# Nanobody substitutions at the UPF0248 interface

The target is the archaeal UPF0248 protein CBNPKNJC_00002.

Target sequence: MKVREILNKVKWDERMDSDQLEVVYLHRGAPDDLKKIYGREIVNIGTSFLSLKAEGAEIPYHRIVKILYEGEVLFERKK

Starting nanobody, numbered sequentially along the chain: EVQLVESGGGLVQAGGSLRLSCVASGISSISPLMAWYRQPPGNERDWVATITSRTIKYADSVKGRFTVSRDNAKNTLYLQMNSLEPEDTATYYCWDAGHAIWGQGTLVTVSS

Predicted complex (target, then binder):
């Protein structure tokens, strides 16, 4: 779970700024089927999915296509 | 296969210096977020330093003595260690955030 490992290491590290952590995921109906959230919106990094503050939303890790920190790409799915 | 390989460890007298290298292979570039950790014998892995695109942060125990740097063209992260103390004895590991991988470690032994 490469995405889960990245998120756990960055989100919960007190030395990191969670406002600089950005996660882009597939979301049908959004422009280009993509939606972006910031690290401060994450409430849990579970075994199977990422849990957000808003409306109990849960995102499976395979839908995450890009992770940025300080505006620079940490992770991006190819193909 | 993506791998990180640390080197530059060894035996050094207290007050001495060493420079560690962490070379990545199997990737086009190391990630913007990299870190050094160390594990003293018989103890847990401790954070040493983190380098991001905008900041470099150090553990209090190494501030002023250790310097992190990077050469993205060579896919290499460095740790310059000066004024070494016996308490710096540990296996040193690098970590690449974007690839979620650790190196195998390089042993540093500081004798008194």
């Amino acid at each position: 779970m490469k995405v889960r490992e990245i998120l756990n290491k960055v989100k919960w590290d007190e030395r990191m700024d969670s406002d600089q952590l950005e996660v882009v995921y597939l979301h049908r109906g959004a422009p280009d089927d993509l939606k972006k959230i910031y690290g401060r919106e994450i409430v849990n990094i579970g075994t199977s999915f990422l849990s957000l503050k808003a409306e109990g939303a849960e995102i499976p890790y395979h839908r995450i296509v890009k992770i940025l920190y300080e505006g620079e790409v940490l992770f991006e799915r190819k193909k | 296969e993506v791998q990180l390989v640390e080197s530059g460890g060894g035996l050094v007298q207290a007050g001495g210096s060493l420079r560690l290298s962490c070379v990545a292979s199997g990737i086009s570039s190391i990630s913007p977020l990299m870190a050094w950790y160390r594990q003293p014998p018989g103890n847990e892995r401790d954070w040493v330093a983190t380098i991001t695109s905008r900041t470099i942060k150090y553990a209090d125990s190494v501030k002023g003595r250790f310097t992190v740097s990077r050469d993205n063209a060579k896919n290499t992260l460095y740790l310059q260690m000066n004024s070494l103390e016996p308490e710096d004895t540990a296996t040193y590991y690098c970590w690449d955030a974007g690839h979620a991988i650790w190196g195998q470690g390089t042993l540093v032994t500081v004798s008194s």

Every structure and outcome here is a model's prediction, not an experimental measurement.

## CDR2 and the target's Glu70 loop

The first mutant combines Thr55Gly in CDR2 with Ala100Leu in CDR3, and the prediction is that it probably binds far less tightly than the starting nanobody. Binder Thr55 only grazes target Glu70, while Ala100 rests against Glu5 on a target helix. Glycine may loosen CDR2, and leucine may be too large to fit beside the helix. The mutant has no reliable modelled pose, so neither idea can be checked. The starting design remains the running best.

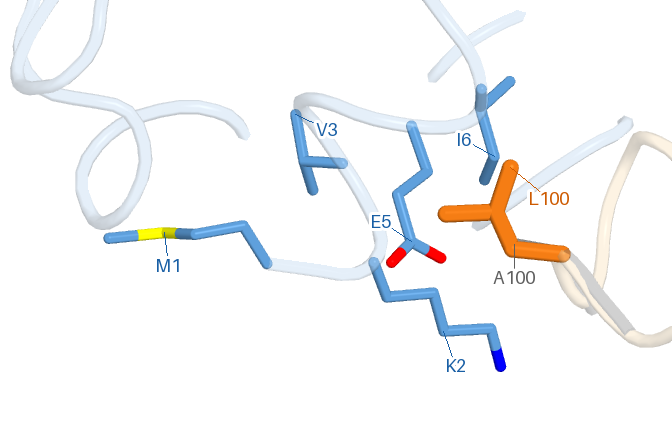
Ala100Leu is laid onto the earlier design's pose, with the old side chain gray, the new one orange and target residues, including Lys2, Glu5 and Ile6, blue. These views use one predicted model apiece and draw its polar contacts as dashes; a bond that most other predictions lack is treated as absent in the text.

For Ser53Asp with Arg54Pro, our calculations indicate that complex formation is strongly disfavored. Binder Ser53 and Arg54 both hydrogen-bond to target Glu70, partly through their backbone, and Ser53 also lies against target Glu72. The mutant cannot be placed with confidence, but the chemistry suggests two problems. Aspartate brings a negative charge toward two glutamates, and proline has neither a backbone NH to donate nor arginine's positive charge.

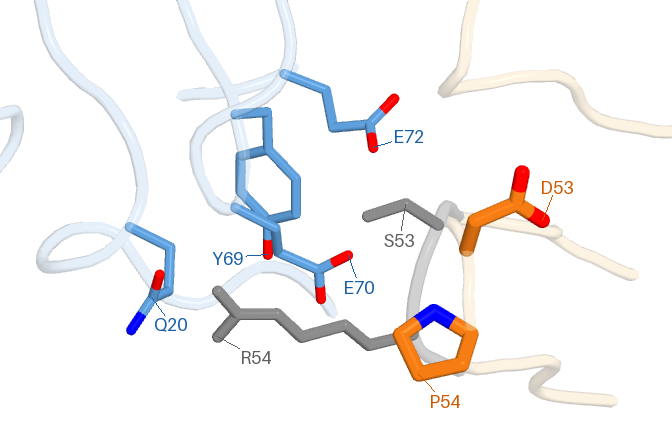
Ser53Asp and Arg54Pro are laid onto the earlier design's pose beside target Gln20, Tyr69, Glu70 and Glu72.

## CDR1 and CDR3 around target Leu74

Swapping in Ser31Gly and Pro32Ile is expected to leave the nanobody a much weaker binder. Binder Ser31 has no lasting contact with the target, whereas Pro32 sits on the target strand formed by Glu72, Val73 and Leu74. Isoleucine is hydrophobic enough for that surface, but adding a glycine while removing a proline may make CDR1 too flexible. The new contacts are too uncertain to read.

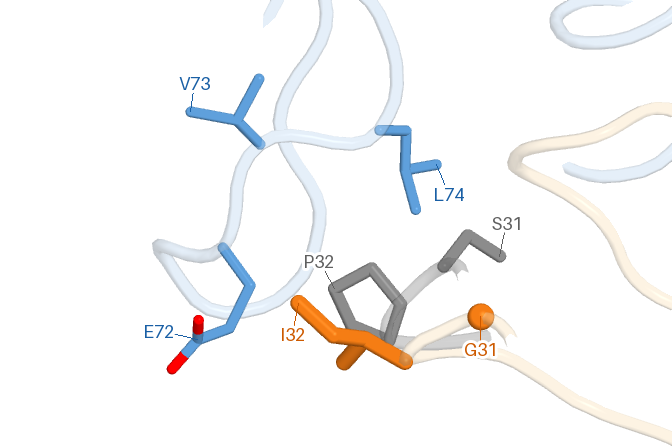
Pro32Ile and Ser31Gly appear with target Glu72, Val73 and Leu74.

The predicted effect of Trp95Asp with Gly98Leu on binding is strongly unfavorable. Binder Trp95 lies against target Lys9, and Gly98 just brushes target Lys2, Ile6 and Leu74. Aspartate could in principle pair with the lysine, but it gives up the nonpolar surface that covers it, and leucine may crowd the space at position 98. No dependable pose emerges to separate these explanations.

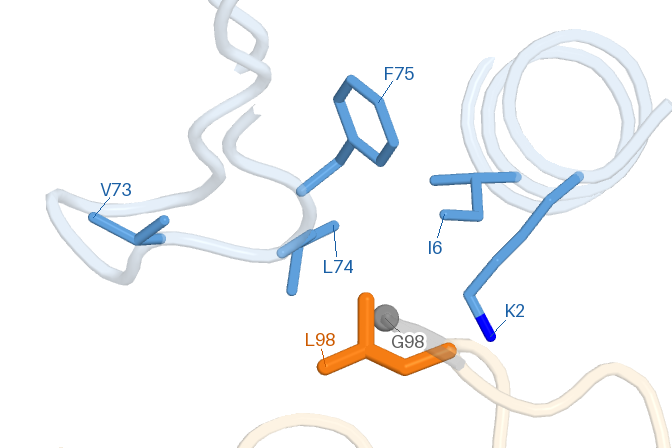
Gly98Leu is shown among target Lys2, Ile6, Val73, Leu74 and Phe75.

Swap in Ser53Lys and Gly98Phe, and the nanobody ends up a far weaker binder in the model. Lysine looks complementary to target Glu70 and Glu72, yet its long chain may not reproduce serine's short-range hydrogen bond to Glu70. Phenylalanine also puts a large ring where glycine has no side chain, near target Ile6 and Leu74. The mutant's placement is uncertain, and either substitution could be responsible.

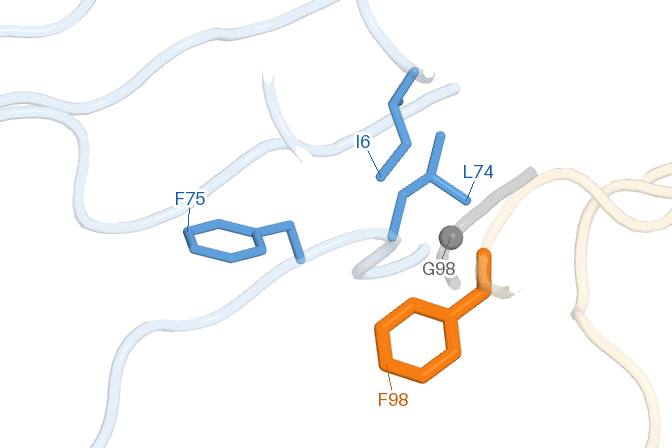
Gly98Phe is drawn with target Ile6, Leu74 and Phe75.

Here Ser31Gly with Pro32Ala sharply lowers predicted binding. Alanine offers less surface than proline to target Glu72, Val73 and Leu74, and it restrains the backbone less, though there is again no trustworthy pose. Isoleucine and alanine fare alike at position 32 despite their different sizes. The cost may therefore come from what the two mutants share: the lost proline, the added glycine or both.

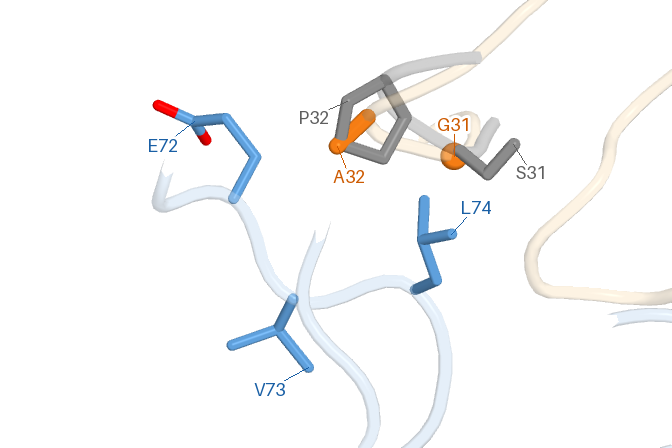
Pro32Ala and Ser31Gly are shown beside target Glu72, Val73 and Leu74.

## The target's Lys9 helix and Glu70 loop

Thr55Gln with Ala97Tyr probably leaves the nanobody binding far more tightly, according to the model. Binder Gln55 only skims target Glu70, as threonine does. At position 97, alanine hardly reaches target Ile6, whereas tyrosine lies against target Lys9 and Val10. An aromatic ring can cover both the lysine's hydrocarbon stem and the valine, which makes tyrosine the likelier source of the gain, although it is not tested alone. Both substitutions carry forward into the new running best.

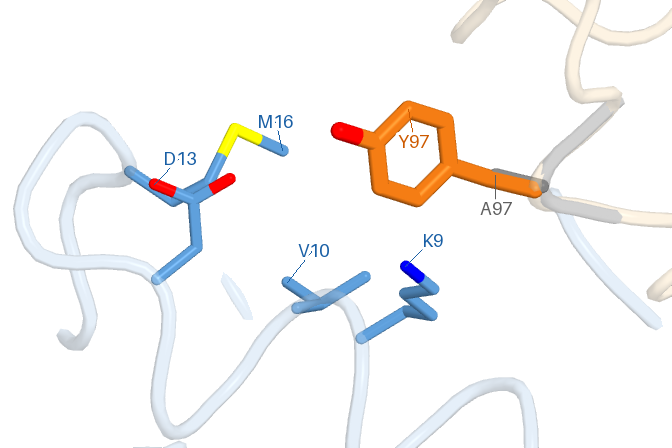
Ala97Tyr appears with target Lys9, Val10, Asp13 and Met16.

Our calculations indicate that Ser53Asn with Ala100Ser strongly disfavors complex formation. Binder Ser53 hydrogen-bonds to target Glu70 through both backbone and side chain. Asn53 loses those bonds and instead touches and hydrogen-bonds to target Glu72. Position 100 makes only glancing contact with target Lys2, Glu5 and Ile6 in both designs. This suggests that a bond to Glu72 is a poor exchange for the hold on Glu70.

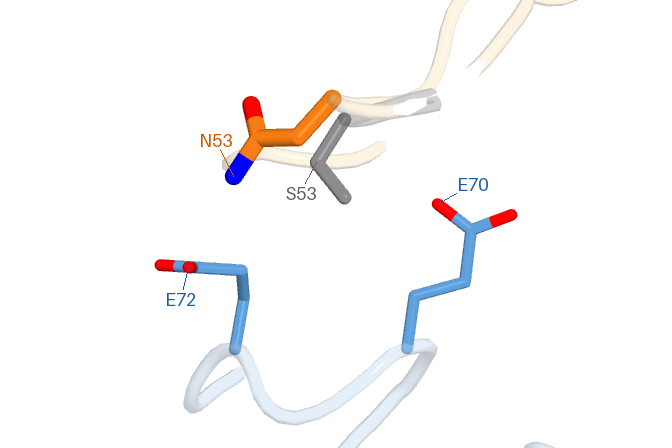
Ser53Asn is shown with target Glu70 and Glu72.

## CDR1 and the target's Tyr69 to Leu74 segment

Swapping in Pro32Arg and Arg54Lys is predicted to make the nanobody a weaker binder. In the running best, Pro32 rests on target Glu72, and Arg32 forms a salt bridge with the same residue. Binder Lys54 keeps arginine's packing and backbone hydrogen bond with target Glu70. These contacts do not explain the loss, though an exposed salt bridge often gains little because both partners must shed water.

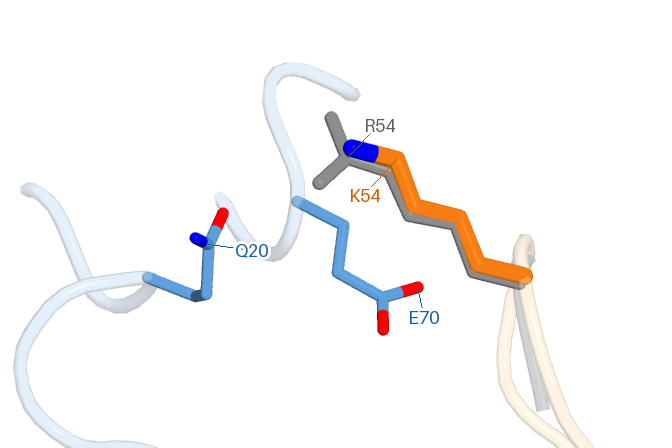
Arg54Lys is drawn beside target Gln20 and Glu70.

The computed effect of Ile30Leu with Pro32Phe on binding is favorable. Binder position 30 makes no persistent target contact with either side chain. Phe32 keeps proline's contact with target Glu72 and extends to target Tyr69 and Leu74. A broad ring suits these aromatic and aliphatic neighbors and may outweigh the loss of proline's rigidity, although an indirect contribution from Leu30 is possible. This mutant becomes the running best, with both substitutions retained.

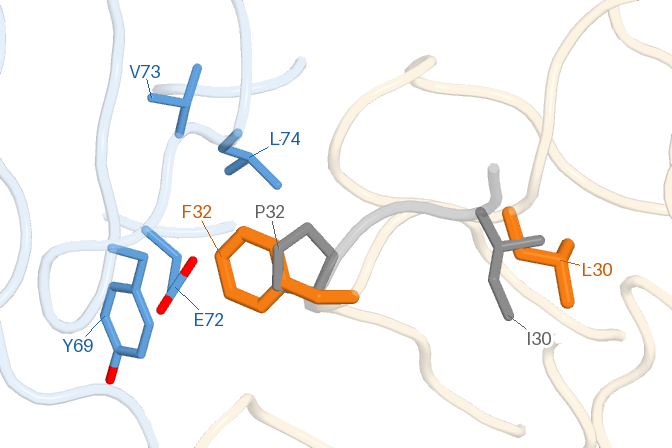
Pro32Phe and Ile30Leu appear with target Tyr69, Glu72, Val73 and Leu74.

Swap in Phe32Pro and Leu33Ala, and the nanobody is expected to end up a much weaker binder. Binder Phe32 and Leu33 both lean on target Tyr69 and Leu74, and Leu33 also reaches target Met16. Shrinking both presumably uncovers much of this hydrophobic patch, though the model settles on no clear pose. Proline is tolerated at position 32 in earlier designs, which hints that Leu33 matters in its own right.

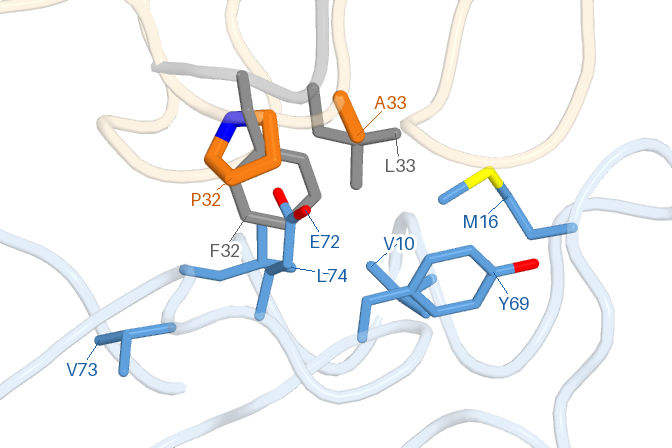
Phe32Pro and Leu33Ala are shown with target residues including Met16, Tyr69, Glu72 and Leu74.

Here Phe32Leu with Ala100Ser greatly lowers modelled binding. Leucine stays hydrophobic but lacks the flat ring that spans target Tyr69, Glu72 and Leu74. Serine adds a hydroxyl where binder Ala100 now rests against target Lys2 and Glu5. The new contacts cannot be assigned reliably. Because Ala100Ser also occurs in an earlier mutant that fares poorly, the loss cannot be pinned on Leu32.

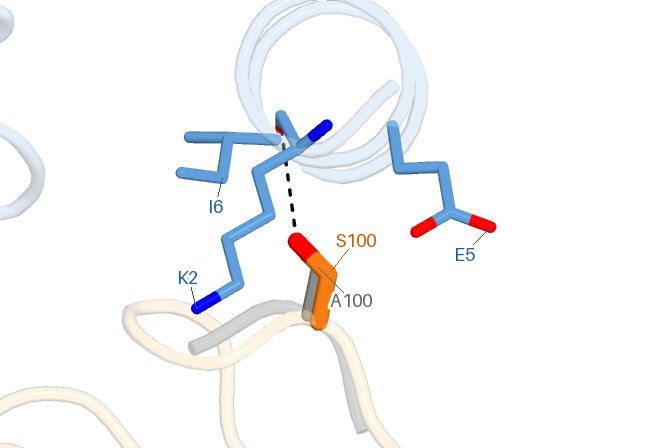
Ala100Ser is drawn with target Lys2, Glu5 and Ile6.

## CDR3 and the target's Lys9 to Met16 segment

Thr50Glu with Tyr97Val probably leaves the nanobody binding far less tightly, going by the prediction. Binder Thr50 lightly touches target Met16, whereas Glu50 puts a negative charge close to target Asp13. Tyr97 covers target Lys9, Val10, Met16 and Leu74 in the running best, but valine reaches only Lys9. Binder Trp102 also loses its contact with that lysine. Charge repulsion and reduced packing plausibly both contribute.

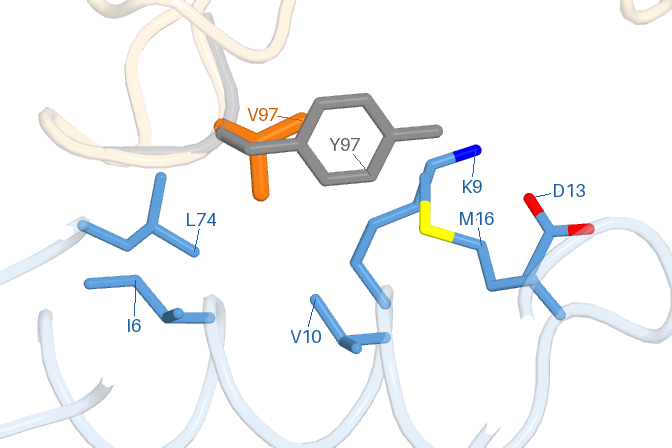
Tyr97Val appears among target Ile6, Lys9, Val10, Asp13, Met16 and Leu74.

For Trp95Leu with Tyr97Phe, the predicted effect on binding is favorable. Binder Leu95 still lies against target Lys9, and Phe97 keeps target Lys9, Val10 and Met16 while giving up Leu74. Elsewhere, binder Tyr37 gains a hydrogen bond to target Arg15, and binder Lys57 settles against the same arginine. Binder Ala100 gains contact with target Ile6, while Trp102 loses target Lys9. The smaller nonpolar side chains may let the nanobody seat more snugly, but their separate contributions are unknown. Both join the running best.

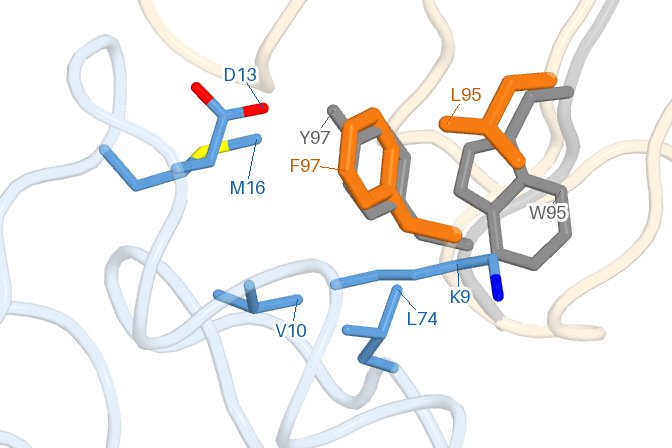
Tyr97Phe and Trp95Leu are shown with target Lys9, Val10, Asp13, Met16 and Leu74.

Swapping in Phe32Pro and Phe97Ala is expected to leave the nanobody a far weaker binder. Both positions return to their starting residues, removing one ring from target Tyr69, Glu72 and Leu74 and another from target Lys9, Val10 and Met16. No convincing pose results, but the outcome fits the idea that these rings supply much of the hydrophobic contact.

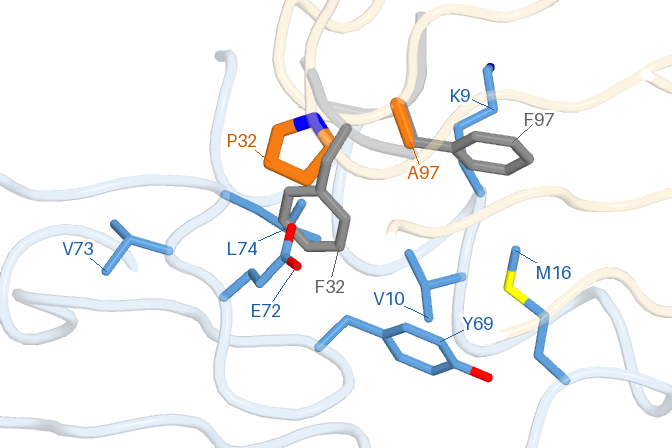
Phe32Pro and Phe97Ala are drawn with target residues including Lys9, Val10, Met16, Tyr69 and Leu74.

Our calculations indicate that Phe97Tyr with Gly98Arg disfavors complex formation. Binder Tyr97 keeps phenylalanine's contacts and adds packing and a hydrogen bond with target Asp13. Where Gly98 only grazes target Ile6 and Leu74, arginine lies on Leu74 and hydrogen-bonds to the backbone of target Val73. Binder Phe32 gains target Val73 and binder Ala100 gains target Lys9, while binder Lys57 no longer rests on target Arg15. The contacts alone do not explain the decline. Burying polar groups may cost more than the new bonds return, and the running best stays unchanged.

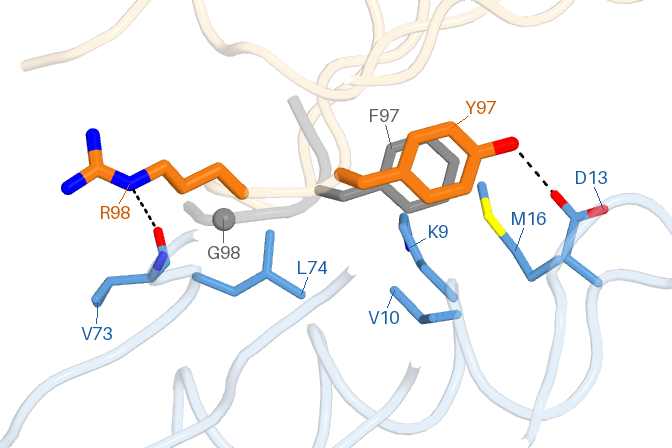
Phe97Tyr and Gly98Arg appear with target Lys9, Val10, Asp13, Met16, Val73 and Leu74.

## The whole interface

The best design overall carries Ile30Leu, Pro32Phe, Thr55Gln, Trp95Leu and Ala97Phe. It has a confidently modelled interface and is predicted to bind far better than the starting nanobody.

Final sequence: EVQLVESGGGLVQAGGSLRLSCVASGISSLSFLMAWYRQPPGNERDWVATITSRQIKYADSVKGRFTVSRDNAKNTLYLQMNSLEPEDTATYYCLDFGHAIWGQGTLVTVSS

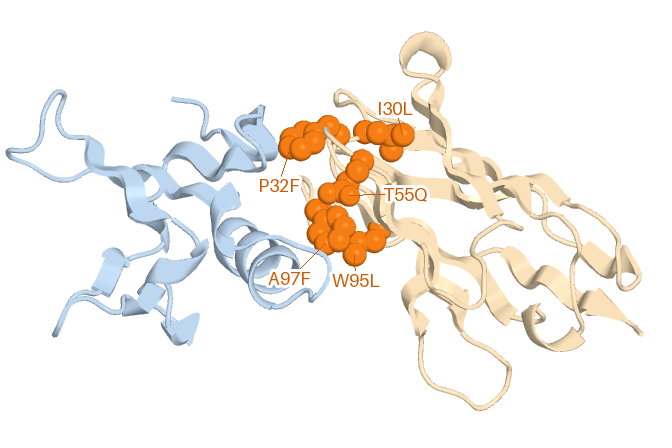
The final complex shows the target in pale blue and the binder in pale orange, with side chains that differ from the start as orange spheres.

The predictions favor a binder that covers the target's nonpolar surface with two aromatic rings. Binder Phe32, supported by Leu33, lies on target Tyr69 and Leu74, while Phe97 covers target Lys9, Val10 and Met16. Tyrosine also serves at position 97, and a nonpolar residue at 95 suits target Lys9, with Leu95 and Phe97 the best pairing tried. The favored polar contacts are hydrogen bonds from binder Thr52, Ser53 and Arg54 to target Glu70, and from binder Tyr37 and Lys57 to target Arg15, which also rests against binder Trp47.

The predictions disfavor mutants that replace binder Ser53, shrink the side chains at 32 or 33, remove the ring at 97, or enlarge Gly98 or Ala100. They also disfavor those that place acidic residues near target Asp13 or Glu70. Every mutant carries two substitutions, so these single-position preferences are inferences. Overall, the models favor well-fitted hydrophobic packing with an intact hold on target Glu70 over extra salt bridges or hydrogen bonds alone.